Mutating a nanobody against NADH dehydrogenase assembly factor 3

The target is NADH dehydrogenase [ubiquinone] 1 alpha subcomplex assembly factor 3 from Polymorphobacter arshaanensis.

Target sequence: MRPKTRRAANASRRVPNALRRASSRMLKFEPQHTDALLVEGYAGRGFVVGGNVWPEGVLVSARAVWALTALDCDAFTALETAEPAIELVLIGTGSTMQRPDLALLKALQAKGWATEFMDSRAAARTYNVLVNEGRHVAAGLLAT

Starting nanobody, numbered sequentially along the chain: EVQLVESGGGLVQAGGSLRLSCVASGIGSNLYLMAWYRQPPGNERDWVATILSEHIFYADSVKGRFTVSRDNAKNTLYLQMNSLEPEDTATYYCWDIANDIWGQGTLVTVSS

Modelled complex:
Amino acid sequence: MRPKTRRAANASRRVPNALRRASSRMLKFEPQHTDALLVEGYAGRGFVVGGNVWPEGVLVSARAVWALTALDCDAFTALETAEPAIELVLIGTGSTMQRPDLALLKALQAKGWATEFMDSRAAARTYNVLVNEGRHVAAGLLAT
Amino acid sequence: EVQLVESGGGLVQAGGSLRLSCVASGIGSNLYLMAWYRQPPGNERDWVATILSEHIFYADSVKGRFTVSRDNAKNTLYLQMNSLEPEDTATYYCWDIANDIWGQGTLVTVSS
């Protein structure tokens, strides 16, 4: 699933409270301390970002979120226009750490982005830590 | 399985220095993705520093005064704290972010 437009994630910012609470299985992290988008919790194998559930995975940055279903070069192209520029891309490889394709890592690094990979929940925790402190990070998280 | 034990806390006068240790043990432990947090009395935990692979990030309030390092032979993460101020008074915790395991904490009290 490709990200929608760079502002398509904004539809998730208007999700009614009832939709956020449709699933009793939704897990929530700590309250948001900034206006930045955080990974708010888990829902099944997916993630809660911007008040929405992203069941197949998510690409998130401080200002935008997109669906992410695979770790390929096209999945990250929306980050190219981020302001300020992204300094680090965290790659969440699902339920366990898996080495991403070298071609993907090289393509992201060619954009000027540092990369690190880990399982998706570790990536979500790391993303929240760094973005809450004003770092220009993004996380691409496969479903667990 | 992973366990973290912080130590090195104590009472120190303002302007002093202290080094905290976080010893990791257990299958799956390593120091690849770790953080230091602190909890001042009566307050929530505050981020201090994160080490991710070769990247080290510091909170602005400690930058230049605190240094994170690790000794892989001892499986130990260190926090060197210099130029301590009373607002650094807190219980300090290490966090293994990859395994989502916290230590029990070590108390640092900085007197004026």

All structures and outcomes here are computer predictions, and no binding has been measured.

Q: With the starting design as the reference, what happens with Tyr32Phe in CDR1 and Leu52Arg in CDR2?

A: The variant underperforms by far in silico, and no reliable complex is predicted. Tyr32 has no lasting target contact in the reference, whereas Leu52 rests against Glu116 on a target strand. Arginine might seem a natural partner for glutamate, but nearby leucines may make a charge unwelcome. Either mutation could be responsible.

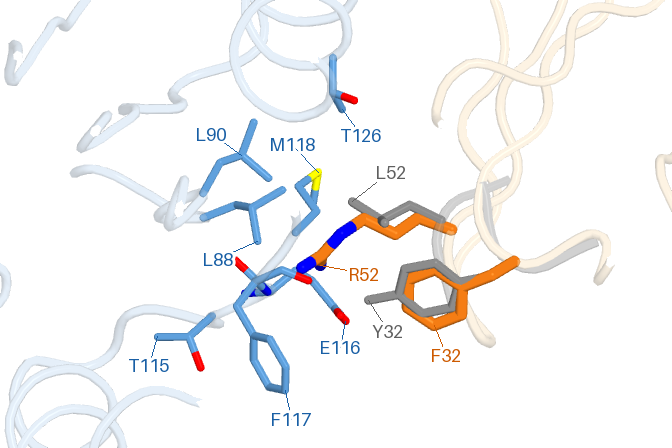
Leu52Arg and Tyr32Phe overlaid on the reference pose near target Glu116 and Met118, with old side chains gray, new ones orange and target residues blue. Each close-up shows one of several predicted models, with close polar atoms joined by dashes; a bond that most other predictions lack is treated as absent in the text.

Q: What if Tyr32Phe is paired with Ile97Tyr in CDR3?

A: This also falls far behind in silico, without a credible docking position. Ile97 normally makes a backbone hydrogen bond to Arg125 on the target helix. Tyrosine has the same backbone, so its bulk may be the trouble, although the loss of Tyr32's hydroxyl could also matter.

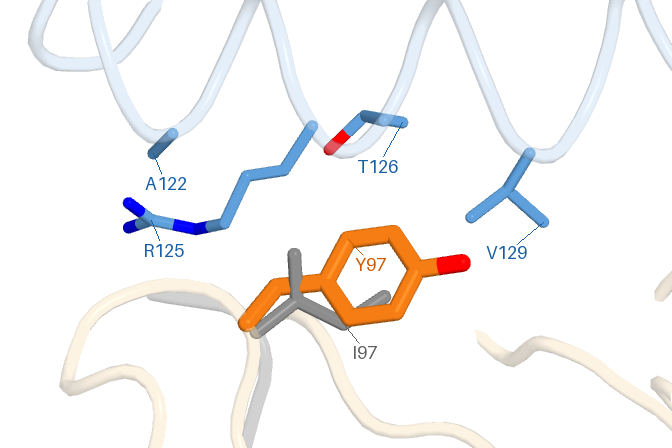
Ile97Tyr overlaid on the reference pose beside target Ala122, Arg125, Thr126 and Val129.

Q: How do Leu52Lys and Phe57Glu, both in CDR2, fare?

A: They underperform severely in silico, leaving the binder's placement uncertain. In the reference, Leu52 meets target Glu116, and Phe57 lies against target Leu130 and Arg135. The new charges look complementary to Glu116 and Arg135, but they probably cannot make up for the nonpolar contact they remove.

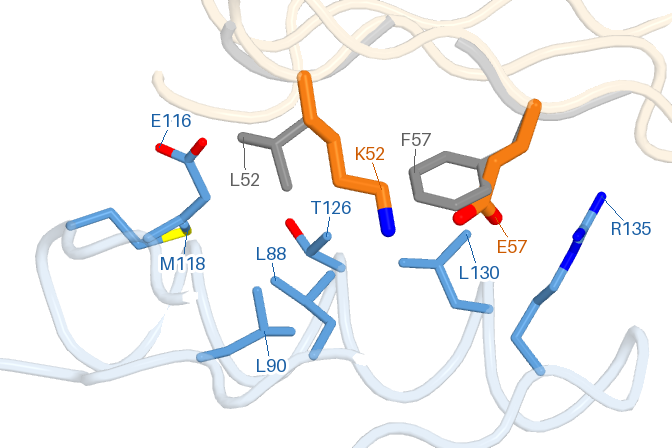
Leu52Lys and Phe57Glu overlaid on the reference pose near target Glu116, Leu130 and Arg135.

Q: Does Ser53Ala in CDR2 make a difference?

A: It performs about the same in silico. Serine and alanine both only graze target Glu116, suggesting that the hydroxyl contributes little. The binder shifts and its Leu52 reaches target Met118, but the reference stays.

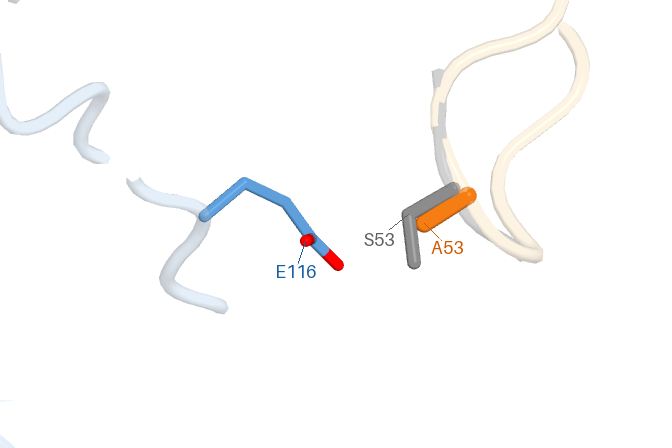
Ser53Ala beside target Glu116, with the old binder overlaid on the new pose.

Q: What about Tyr32His together with Leu52His?

A: The pair underperforms heavily in silico and yields no dependable pose. A polar ring replaces the leucine lying against target Glu116, which may spoil a nonpolar fit. Tyr32, though not a steady contact, changes too, so the cause remains open.

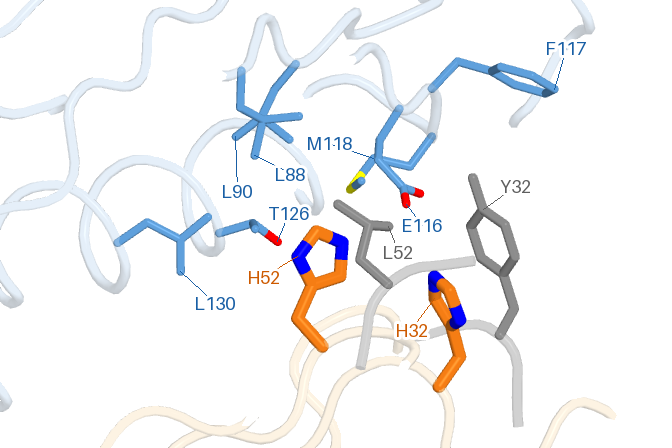
Leu52His and Tyr32His with target residues including Leu88, Leu90, Glu116 and Met118.

Q: What does Trp95Glu in CDR3 do?

A: On its own it underperforms by a wide margin in silico, with no convincing complex. Trp95 covers Arg125 and Val129 on the target helix. Glutamate could in principle pair with the arginine, but it offers valine little, so the broad indole surface is probably what this site needs.

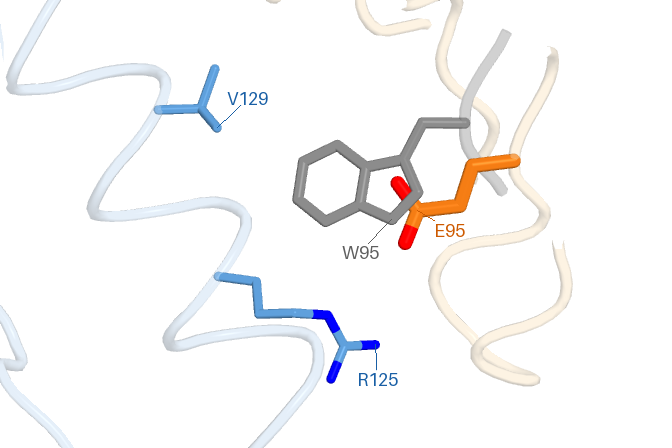
Trp95Glu beside target Arg125 and Val129.

Q: And Phe57Met in CDR2?

A: This variant outperforms the reference in silico and replaces it. Methionine keeps the contacts with target Leu130 and Arg135, and a flexible nonpolar chain may fit them better than a rigid ring. The binder's Ser53 and Glu54 gain backbone hydrogen bonds to target Glu116, and framework Lys63 no longer sits near the like-charged target Arg135. In exchange, the binder's Trp47 loses target Val129 and its Trp95 loses target Arg125.

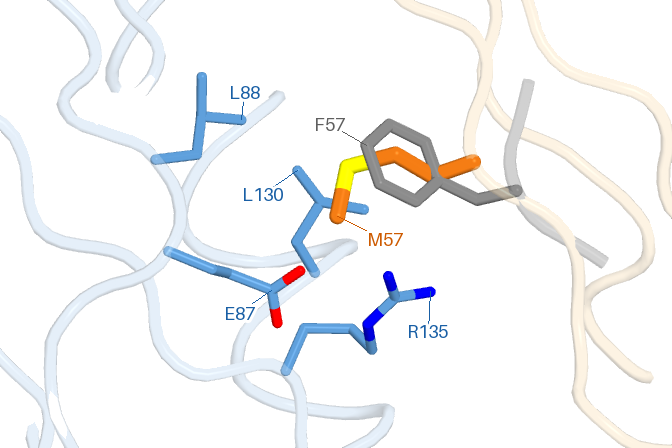
Phe57Met among target Glu87, Leu88, Leu130 and Arg135.

Q: With Met57 in place, how do Leu52Tyr and Ile97Gln fare?

A: In silico they underperform drastically, and the binder finds no trustworthy position. Leu52 lies against target Glu116 in the reference, while Ile97 both leans on target Arg125 and hydrogen-bonds to it through the backbone. Both sites may prefer compact aliphatic side chains, though this pair cannot separate their effects.

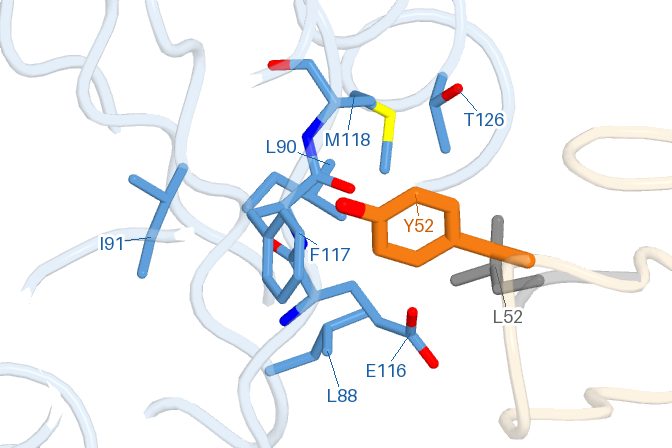
Leu52Tyr overlaid on the reference pose near target Leu88, Leu90, Glu116 and Met118.

Q: What follows from Leu33Asn in CDR1 and Ala98Lys in CDR3?

A: Together they outperform the reference in silico, and both are carried forward. Position 33 trades nonpolar contact with target Met118 and Ala122 for a hydrogen bond to target Thr126. Ala98 only brushes the target helix, whereas Lys98 forms a salt bridge with Asp119, lies along Ala122 and makes a backbone hydrogen bond to Arg125. The pose shifts, bringing the binder's Leu52 against Thr126. Lysine's reach and charge appear well suited here, but the credit belongs to the pair.

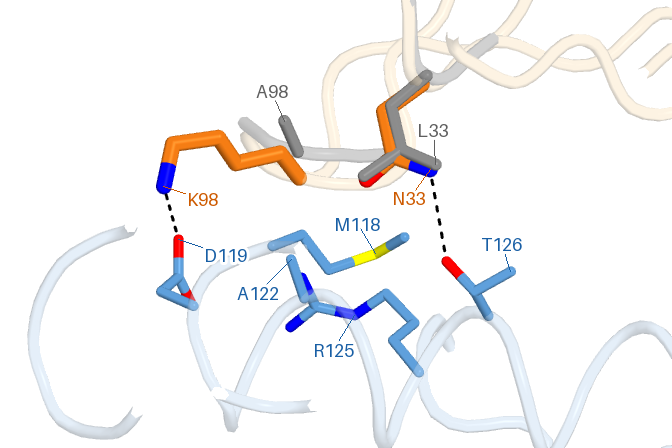
Leu33Asn and Ala98Lys near target Asp119, Ala122, Arg125 and Thr126, with the old binder overlaid on the new pose.

Q: What happens with Asn33Pro and Met57Ile?

A: The variant outperforms in silico and becomes the reference. Proline gives up the hydrogen bond to target Thr126 and restores contact with Met118 and Ala122, which suit its small nonpolar ring. Ile57 keeps target Leu130 but lets go of Arg135. As the binder moves, its Tyr32 meets Met97 in a target loop and its Leu52 leaves Thr126. These more constrained residues may steady their loops, though neither is tested alone.

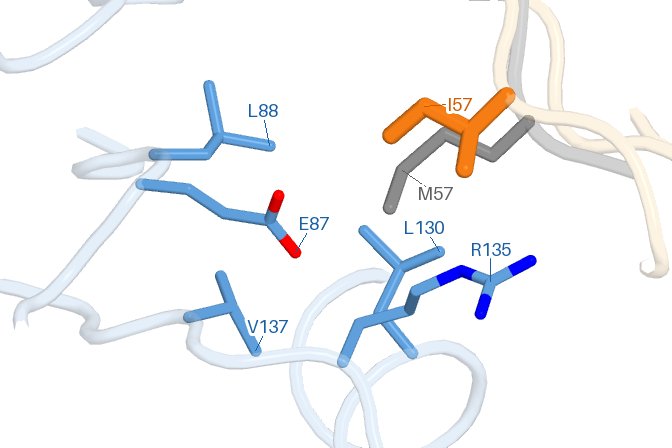
Met57Ile among target Leu88, Leu130, Arg135 and Val137.

Q: Does Ser53His change the picture?

A: The variant is roughly level with the reference in silico and is not kept. The pose shifts, yet histidine retains the backbone hydrogen bond to target Glu116, an interaction that needs no particular side chain.

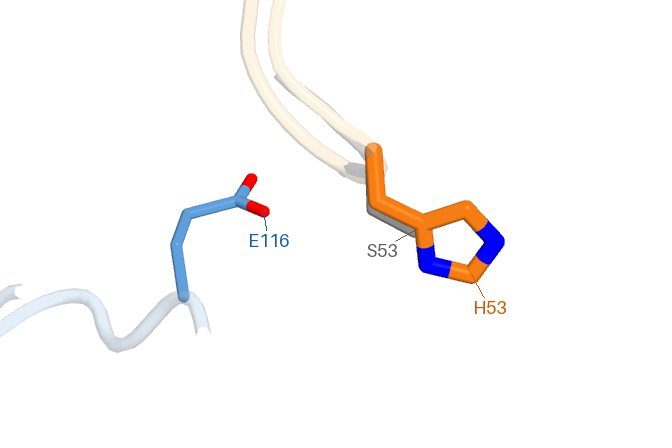
Ser53His beside target Glu116.

Q: How do Asn30Val and Pro33Leu, both in CDR1, compare?

A: They underperform in silico. Val30 loses asparagine's faint contact with target Met97, and Leu33 touches target Met118 but not Ala122. The binder's Tyr32 also loses Met97 and its Lys98 loses Ala122, while Glu54 gains contact with target Glu116. Proline may seat CDR1 better than leucine, but Asn30Val could share the blame.

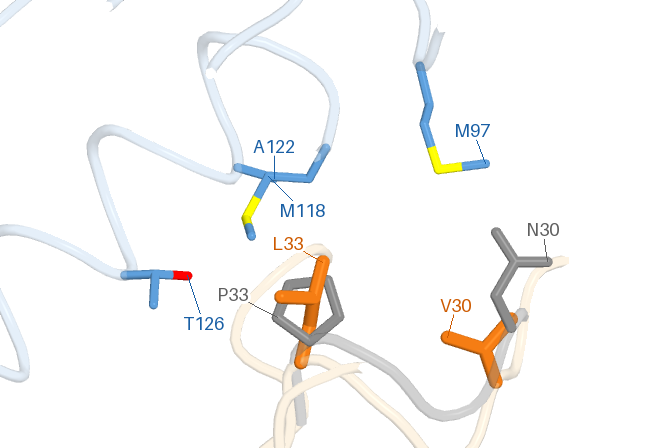
Pro33Leu and Asn30Val near target Met97, Met118, Ala122 and Thr126.

Q: What about Tyr32Trp in CDR1 with Glu54Leu in CDR2?

A: The result in silico is essentially a tie, so the reference stands. Tryptophan's larger ring reaches target Met118 as well as Met97, and Leu54 preserves the backbone hydrogen bond to target Glu116. However, the binder's Ile97 and Lys98 lose their backbone hydrogen bonds to target Arg125, perhaps offsetting the added contact.

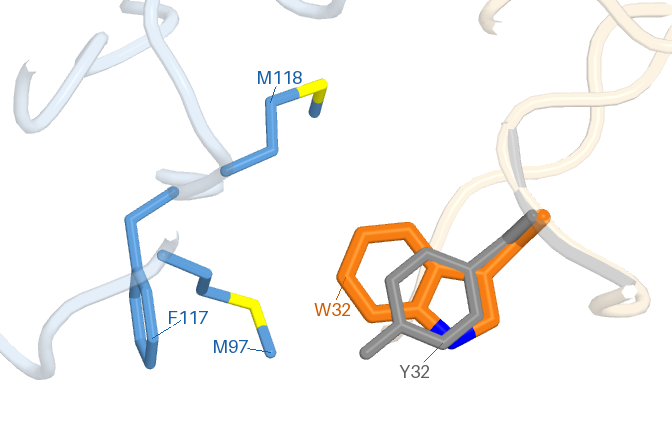
Tyr32Trp near target Met97, Phe117 and Met118, with the old binder overlaid on the new pose.

Q: What is the effect of Glu54Asp and Lys98Ser?

A: Performance in silico hardly moves, and neither mutation is kept. Asp54 retains the backbone hydrogen bond to target Glu116 but brings a like charge close to it. Ser98 keeps its backbone bond to target Arg125 while losing the Asp119 salt bridge and the Ala122 contact. The binder shifts, and its Trp47 regains target Val129. These contacts do not readily explain a tie, but the salt bridge appears dispensable.

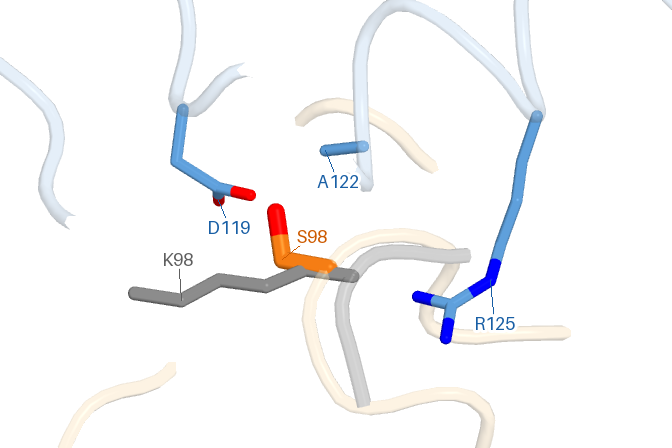
Lys98Ser beside target Asp119, Ala122 and Arg125.

Q: And Ser53Asn with Glu54His?

A: This variant about matches the reference in silico and is set aside. Both CDR2 positions keep their backbone hydrogen bonds to target Glu116, again suggesting that the loop's path matters more than these side chains.

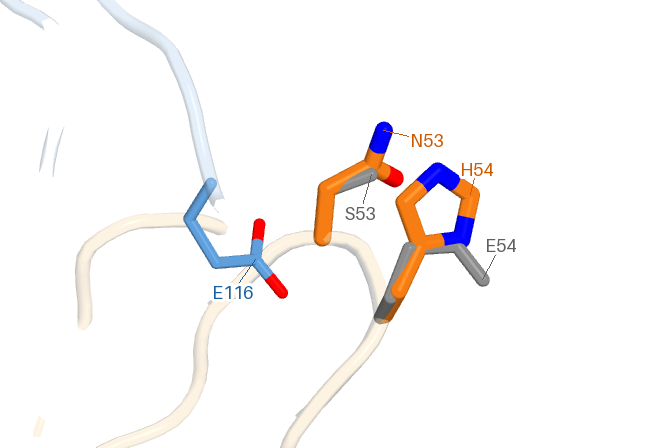
Ser53Asn and Glu54His beside target Glu116.

Q: How do Thr50Glu and Ile57Gln in CDR2 fare?

A: They underperform greatly in silico. Both original residues touch target Leu130, and neither replacement does. Glu50 forms a salt bridge with target Arg135 but sits near the like-charged Glu133, while Gln57 finds no stable partner. In the shifted pose, the binder's Ser53 and Glu54 gain contacts along the target strand at Glu116 and Phe117, but its His55 no longer lies against Ala114 and Glu116, and its Tyr32 leaves Met97. The new polar bonds seem a poor trade for covering Leu130.

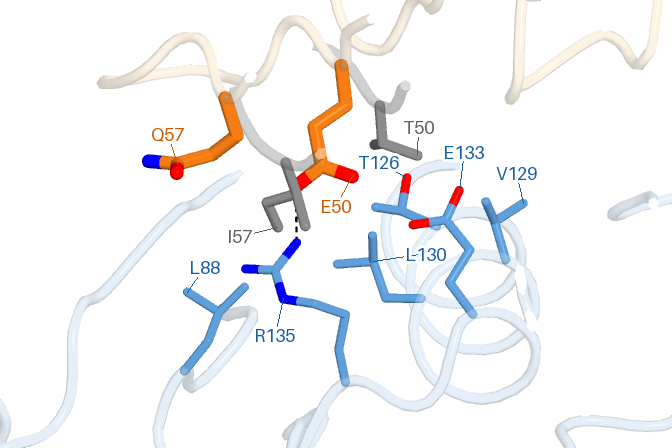
Thr50Glu and Ile57Gln near target Leu130, Glu133 and Arg135.

The best design overall carries Leu33Pro, Phe57Ile and Ala98Lys relative to the start, which it far outperforms in silico, with a confidently predicted interface.

Final sequence: EVQLVESGGGLVQAGGSLRLSCVASGIGSNLYPMAWYRQPPGNERDWVATILSEHIIYADSVKGRFTVSRDNAKNTLYLQMNSLEPEDTATYYCWDIKNDIWGQGTLVTVSS

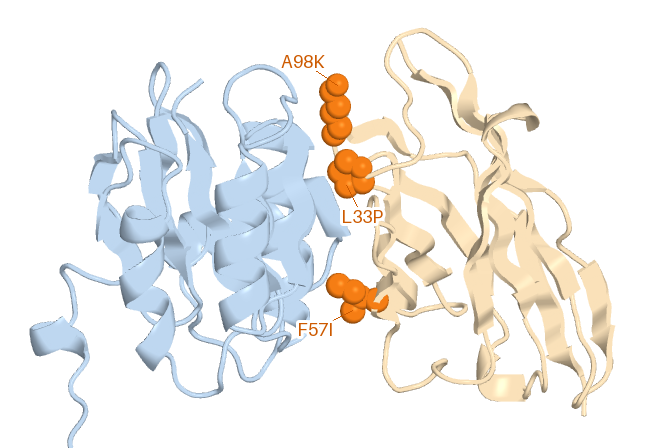
The final complex, with the target pale blue, the binder pale orange and side chains that differ from the start shown as orange spheres.

For this target, the predictions favor nonpolar coverage of the helix and its neighbors. Tryptophan at binder position 95 covers target Val129, while isoleucine or methionine at 57 meets target Leu130, joined in the final design by Thr50 and framework Trp47. Proline at 33 fits against target Met118 and Ala122, and tyrosine or tryptophan at 32 reaches target Met97.

Polar contacts flank this surface. Target Glu116 takes hydrogen bonds from the CDR2 backbone and His55, leaving the side chains at 53 and 54 fairly free. Target Arg125 takes backbone hydrogen bonds from Ile97 and Lys98 and a salt bridge from Asp100. Lysine at 98 also pairs with target Asp119, although serine is tolerated in the pairing tested.

The predictions favor keeping Leu52 and Ile97, since every variant replacing either fares far worse, albeit always with a second mutation. Above all, they argue against putting charged or strongly polar side chains at 50, 52, 57 or 95, even when an opposite charge on the target lies nearby.